Swapping side chains on a minibinder for a Planktosalinus sensor protein

The target was the sensor of an ECF-type sigma factor from Planktosalinus, possibly just one domain of it.

Target sequence: MKKTTILFILALSVVSIGFGQKKSHDEIKALKTAFITQQLELTSSEAEKFWPVYNSYDSEIHKLRKEYRDHVKTAFEGDMDTVSQQDAAEILQHIKQHREKENRLETQLESDLVKQLGAKRVLKLKKAEYDFKMQLLKKYRGRKK

Starting binder sequence: MSEEAKEILKLLKKLLRHLEKLIERVSKKNDANSKELKHMLTIAIRFIRIMIKQIEEEDKNDN

Backbone model:
Amino acid sequence: MKKTTILFILALSVVSIGFGQKKSHDEIKALKTAFITQQLELTSSEAEKFWPVYNSYDSEIHKLRKEYRDHVKTAFEGDMDTVSQQDAAEILQHIKQHREKENRLETQLESDLVKQLGAKRVLKLKKAEYDFKMQLLKKYRGRKK
Amino acid sequence: MSEEAKEILKLLKKLLRHLEKLIERVSKKNDANSKELKHMLTIAIRFIRIMIKQIEEEDKNDN
């Protein structure tokens, strides 16, 4: 792990006041934004182009996942023993279509970002996303145990 | 000031200047994505300024 990555994570821990306090969704997104900008070493010009694309796909993914959760809830609140074969097939097709839509969005984001930044920096982005998530999970798990 | 504290402070001040330049550029645009990025940068800048102040205050108290 790079020295700058370790130093940034340590600084985040100081501000977070441990995992005893719940951070708002916006505060977590703001910390993630700063972390990714630093890890990718984005110039101001690059960040100005990168963040609209990244945030646009993030917004679309959230909408898609919300639509999926709403449909799954509606489908599963019914009595499974009374669901017809045709209705079950339609629900399964909807589940498949959701998975395909998510995959298309993720593939398009990766392709768009590779064009902007090159494959190496997109791989660094995936690592930065992984590192950020793992740091949050470690703090959350340590507290629950 | 310890060497670790100096390195962290240098990183945070460099990142702060970078994010301030970025928010200035983004503020010139009015679309929804630019407004969202401006909002996130505003929050991040506040956190980084707090980190800087805490490190500087801790350094004064060490001597």
């Amino acid at each position: 792990m790079k020295k700058t990555t370790i130093l940034f994570i340590l600084a985040l821990s100081v501000v977070s006041i441990g995992f005893g306090q719940k951070k708002s969704h916006d505060e977590i997104k703001a910390l993630k934004t700063a972390f990714i900008t630093q890890q990718l070493e984005l110039t101001s010009s690059e960040a100005e182009k990168f963040w609209p694309v990244y945030n646009s796909y993030d917004s679309e993914i959230h909408k898609l996942r919300k639509e999926y959760r709403d449909h799954v809830k509606t489908a599963f609140e019914g009595d499974m023993d009374t669901v017809s074969q045709q209705d079950a097939a339609e629900i399964l097709q909807h589940i498949k279509q959701h998975r395909e839509k998510e995959n298309r969005l993720e593939t398009q984001l990766e392709s768009d970002l590779v064009k902007q930044l090159g494959a190496k920096r997109v791989l660094k982005l995936k690592k930065a996303e992984y590192d950020f998530k793992m740091q949050l999970l470690k703090k959350y798990r340590g507290r629950k145990k | 000031m310890s060497e670790e504290a100096k390195e962290i402070l240098k990183l945070l001040k460099k990142l702060l200047r970078h994010l301030e330049k970025l928010i200035e550029r983004v503020s010139k645009k009015n679309d929804a994505n630019s407004k969202e990025l401006k909002h996130m940068l505003t929050i991040a800048i506040r956190f980084i300024r707090i980190m800087i102040k805490q490190i500087e205050e801790e350094d004064k108290n060490d001597n």

All structures and binding changes described here were predicted by computation, and none was checked by measurement.

The His18→Gln mutant was a keeper, predicted to bind the target better than the starting design. In the binder's first helix, His18 had hydrogen-bonded to the backbone of target Leu42 and to target Ser44, while packing against target Thr43 and Ser44. Gln18 made a backbone hydrogen bond with Ser44, and binder Leu19 gained contact with target Thr37, although binder Leu22 and Asn33 lost some packing. A flexible amide may suit this polar spot, where a target loop enters a helix. The mutant became the best design so far.

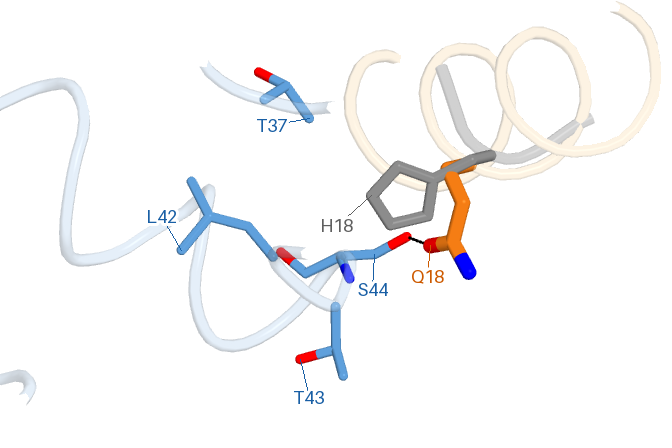
His18→Gln near target Thr37, Leu42, Thr43 and Ser44, with the old side chain gray, the new one orange and the target's residues blue. Each close-up shows one of several predicted models, with close polar atoms joined by dashes; the description keeps to bonds found in a majority of the models.

Relative to the best design so far, Phe47→Leu gave an equivalent predicted binder and was not kept. In the binder's second helix, Phe47 had reached target Val15, Phe19, Glu27 and Leu31, whereas leucine reached only the last two. The ring's extra reach was apparently dispensable.

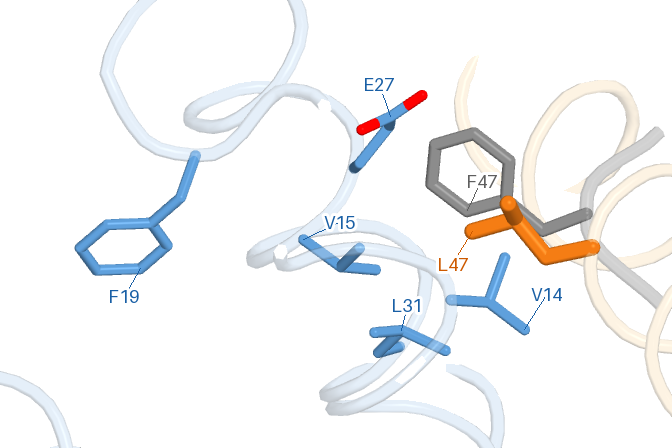
Phe47→Leu beside target Val15, Phe19, Glu27 and Leu31.

With Lys21→Glu, predicted binding was essentially unaffected, and the swap was left behind. Lys21, in the binder's first helix, had only grazed target Ser44, and glutamate formed a hydrogen bond to it. Such a bond at the rim may gain little over bonding to water.

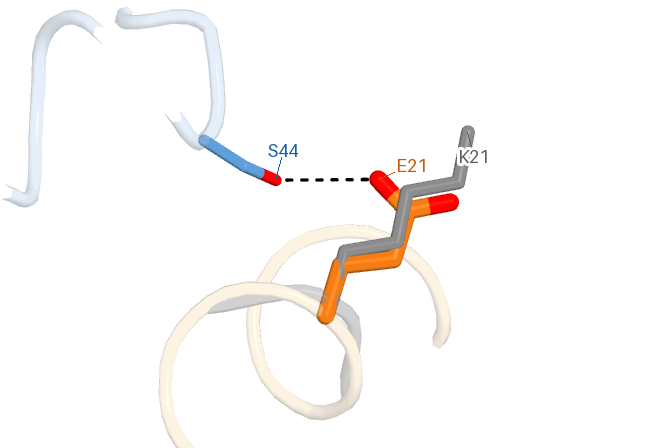
Lys21→Glu beside target Ser44.

Against the best design so far, the Arg25→Pro mutant lost heavily on predicted affinity. Late in the binder's first helix, Arg25 had lain against target Ser44, Ser45 and Glu48, forming a salt bridge with the glutamate. The mutant could not be placed reliably on the target. Proline removes the charge and tends to break helices, and either could have mattered.

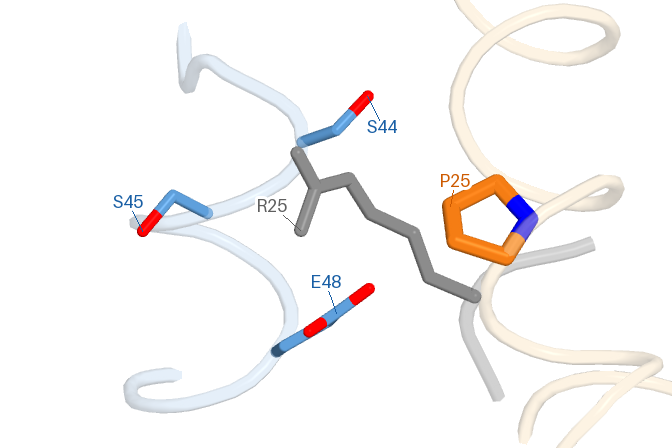
Arg25→Pro near target Ser44, Ser45 and Glu48.

For the Arg25→Tyr mutant, the computed strength of binding shrank sharply. Tyrosine still packed against target Glu48, but the salt bridge and serine contacts vanished, as did binder Gln18's hydrogen bond. Renewed packing by binder Leu22 and Asn33 did not compensate. Since tyrosine fits a helix far better than proline, the two results together suggested that arginine's charge and reach mattered.

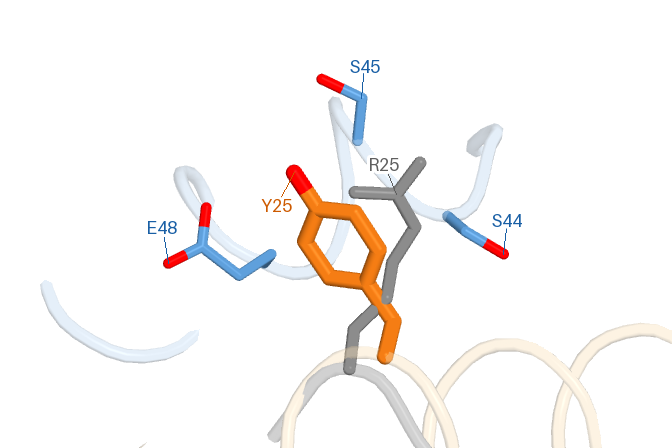
Arg25→Tyr near target Ser44, Ser45 and Glu48.

Taken alone, Leu15→Arg was expected to make binding far less tight than in the best design so far. Leu15, midway along the binder's first helix, had packed against target Gln38, and arginine left no dependable model of the complex. A long, charged side chain probably fitted poorly where a compact nonpolar one had been.

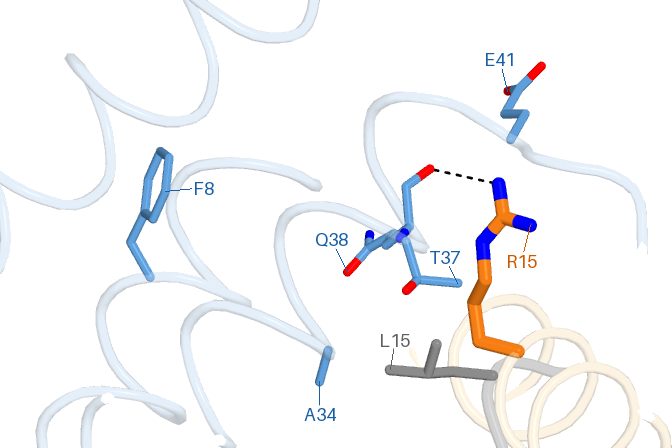
Leu15→Arg among target Phe8, Ala34, Thr37, Gln38 and Glu41.

The Glu4→Asp/Glu7→Asp/Leu15→Phe/Gln54→Glu mutant was one to drop, predicted to bind far worse. In the binder's first helix, Asp4 lost a faint touch on target Leu7, Asp7 kept the salt bridge to target Lys3, and Phe15 added target Phe8 and Ala34 to its contact with Gln38. In the second helix, Glu54 lost glutamine's contact with target Val14. Binder Leu11, Gln18 and Leu19 also lost contacts, while others gained some. The larger ring may have shifted the binder, but no single swap could be blamed.

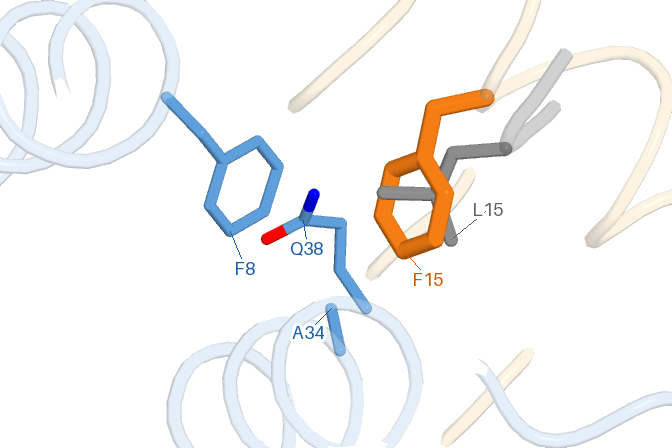
Leu15→Phe beside target Phe8, Ala34 and Gln38.

Relative to the best design so far, Ala44→Arg made a much poorer binder in the predictions. Ala44, in the binder's second helix, had sat against target Ala30, and the mutant found no convincing bound position. Two facing alanines let helices approach closely, so arginine probably lacked room.

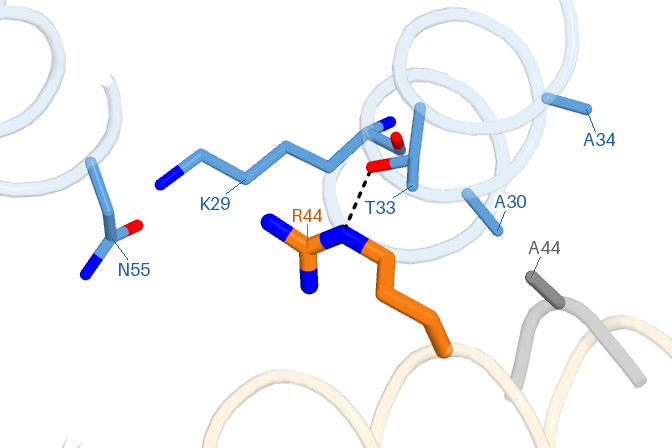
Ala44→Arg facing target Lys29, Ala30, Thr33 and Ala34.

With Gln18→Ser, modelled binding suffered. Binder Ser18 only brushed target Leu42, Thr43 and Ser44, without glutamine's hydrogen bond. Serine is polar too, but it was probably too short to engage this loop as glutamine and histidine had.

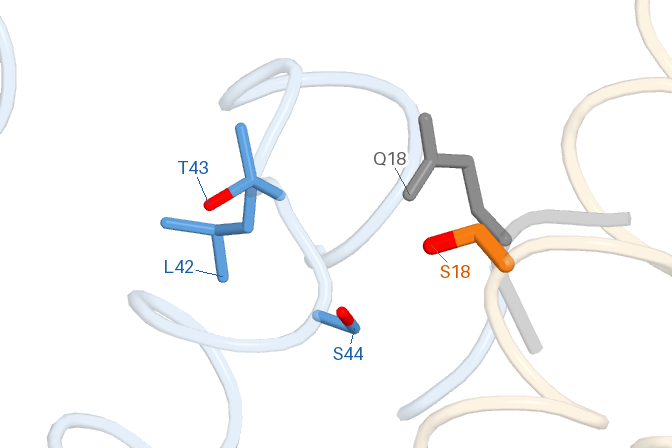
Gln18→Ser near target Leu42, Thr43 and Ser44.

Against the best design so far, Glu7→Met/Lys21→Leu/Leu37→Phe/Leu41→Ile lost by a wide margin on predicted affinity. Binder Glu7 had paired with target Lys3, and binder Leu37, in the second helix, had packed against target Trp51. Binder Lys21 and Leu41 had only skimmed target Ser44 and Thr33, respectively. No trustworthy complex emerged, so a lost salt bridge and crowding at the tryptophan remained only possible causes.

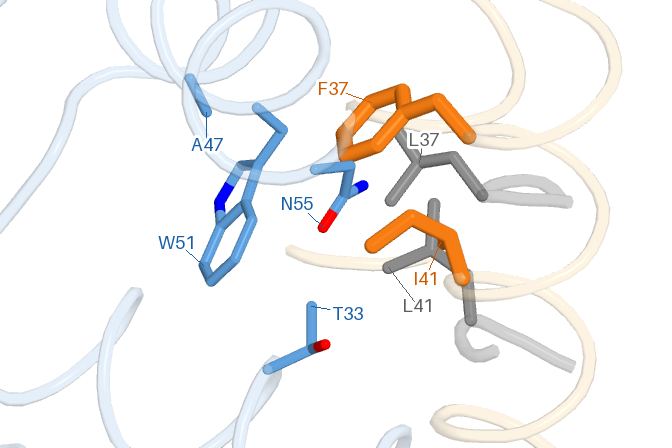
Leu37→Phe/Leu41→Ile near target Thr33, Ala47, Trp51 and Asn55.

For the Leu22→Ile/Arg25→Met/Met40→Phe/Ile43→Val mutant, predicted binding strength fell steeply. Binder Leu22 had rested on target Ala47 and Glu48, while binder Met40 and Ile43, in the second helix, had together covered target Asp26, Glu27, Lys29 and Ala30. The mutant's placement was uncertain. Losing the Arg25 salt bridge was a plausible cause, though the three reshaped nonpolar side chains could have contributed.

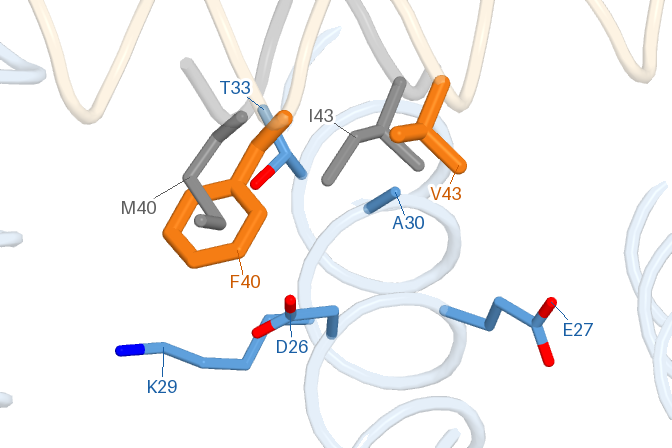
Met40→Phe/Ile43→Val facing target Asp26, Glu27, Lys29 and Ala30.

Taken as a set, Glu7→Trp/Leu11→Glu/Leu22→Tyr/Arg25→His was expected to bind far less tightly than the best design so far. These first-helix swaps removed the binder's charged partners for target Lys3 and Glu48, put an acid where leucine had met target Gln38, and added bulk near target Ala47. With no reliable bound structure, their effects could not be separated.

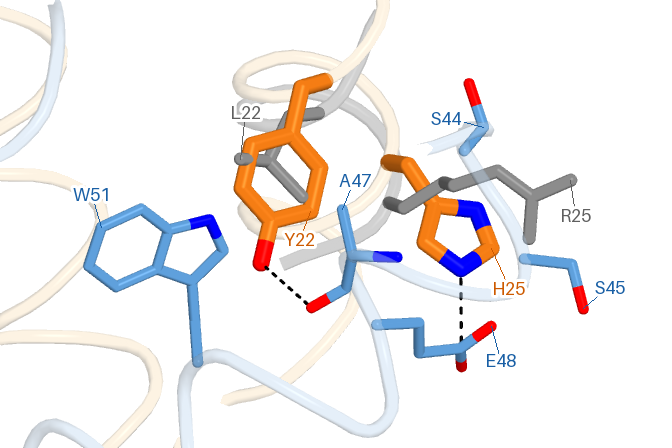
Leu22→Tyr/Arg25→His near target Ser44, Ala47, Glu48 and Trp51.

The Ala44→Pro mutant was a discard, computed to bind the target far worse. Alanine's fit against target Ala30 gave way to a complex that could not be modelled with confidence. Proline is much smaller than arginine but can kink a helix, so the site seemed to need both a small side chain and a regular backbone.

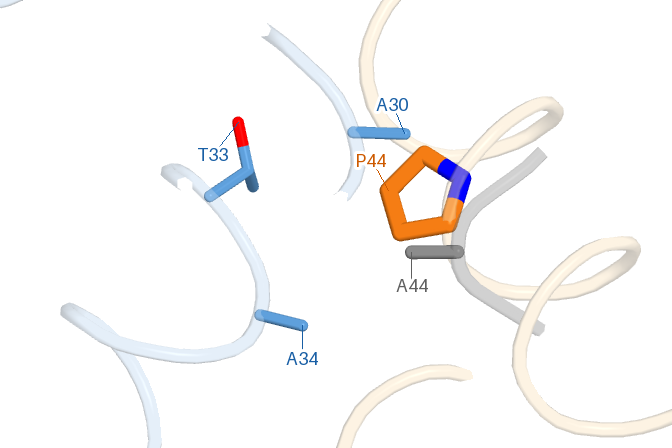
Ala44→Pro facing target Ala30, Thr33 and Ala34.

Relative to the best design so far, Ile8→Phe left predicted binding about level and was not kept. Early in the binder's first helix, isoleucine had packed against target Leu7. The ring held that contact and added target Phe8, while binder Gln18 lost its hydrogen bond. This nonpolar patch apparently accepted more bulk without rewarding it.

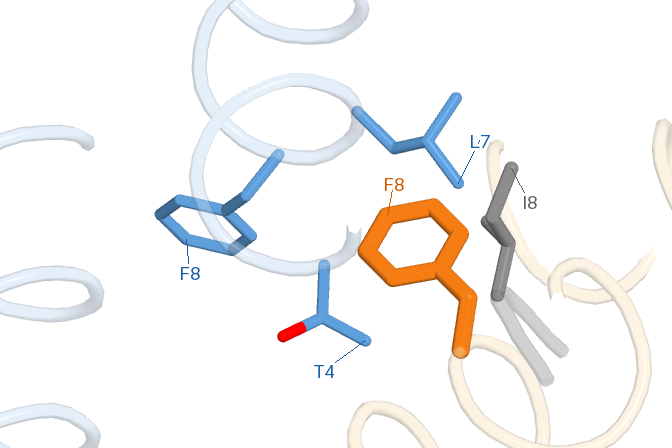
Ile8→Phe beside target Thr4, Leu7 and Phe8.

With Lys21→Gly/Arg25→Trp/Ile43→Met/Phe47→Leu, predicted binding suffered badly, and no clear docking position remained. Leu47 had been harmless alone, which cast suspicion on the other binder swaps. Tryptophan could not form a salt bridge with target Glu48, glycine may have loosened the first helix, and methionine changed the shape facing target Asp26, Glu27 and Ala30.

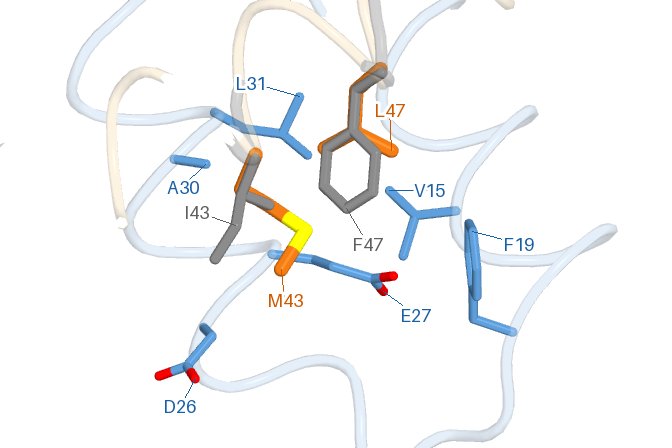
Ile43→Met/Phe47→Leu near target Val15, Phe19, Asp26, Glu27, Ala30 and Leu31.

Against the best design so far, Ile8→Met/Leu15→Thr/Leu37→Val/His39→Asp lost heavily on computed affinity. Binder Ile8, Leu15 and Leu37 had packed against target Leu7, Gln38 and Trp51, respectively, and binder His39 had hydrogen-bonded to target Asp26. The mutant had no credible bound arrangement. Shorter side chains may have left gaps, and binder Asp39 may have repelled the target's aspartate, but neither effect was isolated.

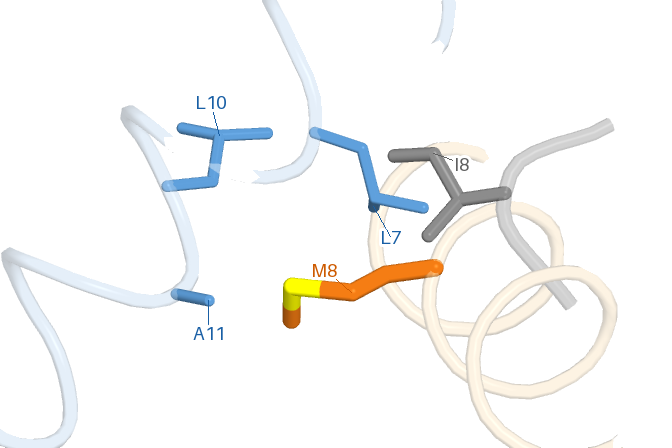
Ile8→Met near target Leu7, Leu10 and Ala11.

For the Leu11→Lys/Leu22→Thr/Phe47→Leu/Ile48→Val mutant, the predicted strength of binding grew. Binder Lys11 only grazed target Thr4 and Gln38, where leucine had packed against Gln38. Binder Thr22 kept target Ala47 and traded Glu48 for Ser44, a plausible match for a small polar group. In the second helix, Leu47 retained only target Leu31, Val48 made a light new touch on target Ala34, and Met51 gained target Phe8. Binder Gln18's hydrogen bond dropped out in this comparison. The contacts did not clearly explain the gain, and no one swap could take the credit. All four were carried forward.

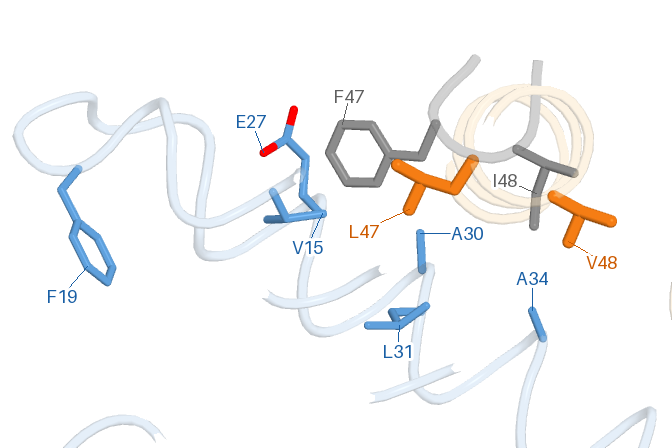
Phe47→Leu/Ile48→Val near target Val15, Phe19, Glu27, Leu31 and Ala34.

That mutant was the best design overall, carrying Leu11→Lys/His18→Gln/Leu22→Thr/Phe47→Leu/Ile48→Val. It was predicted to bind far better than the starting design, with a confidently modelled interface in which binder Gln18 did hydrogen-bond to the backbone of target Ser44.

Final binder sequence: MSEEAKEILKKLKKLLRQLEKTIERVSKKNDANSKELKHMLTIAIRLVRIMIKQIEEEDKNDN

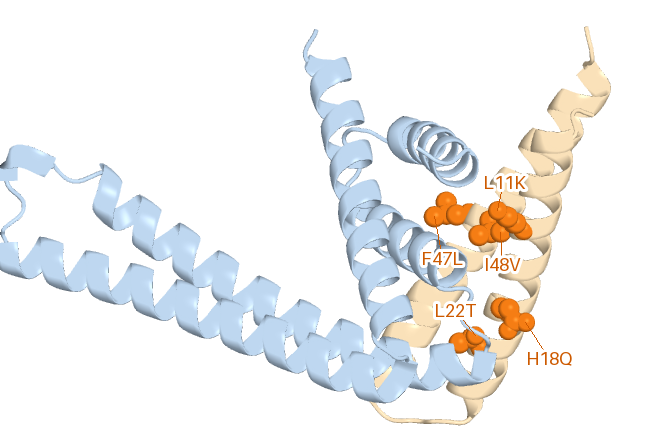
The whole final complex, with the target pale blue, the binder pale orange and the side chains that differ from the start as orange spheres.

For this target, the predictions favored arginine at binder position 25 to pair with target Glu48, alanine at 44 against target Ala30, and leucine at 15 against target Ala34, Thr37 and Gln38. At binder position 18, facing the target's loop, they preferred glutamine to histidine or serine. Less directly, they supported keeping binder Leu37 on target Trp51, and binder His39, Met40 and Ile43 along the target helix from Asp26 to Ala30, since these were changed only in groups. Binder positions 8 and 47 accepted either aliphatic or aromatic side chains, and 21 accepted either charge, while Lys11, Thr22 and Val48 were favored only as part of a set. The predictions argued against proline in the binder's helices, arginine at 15 or 44, and any loss of the salt bridge at 25. They tended to favor a close fit over added bulk or extra contacts.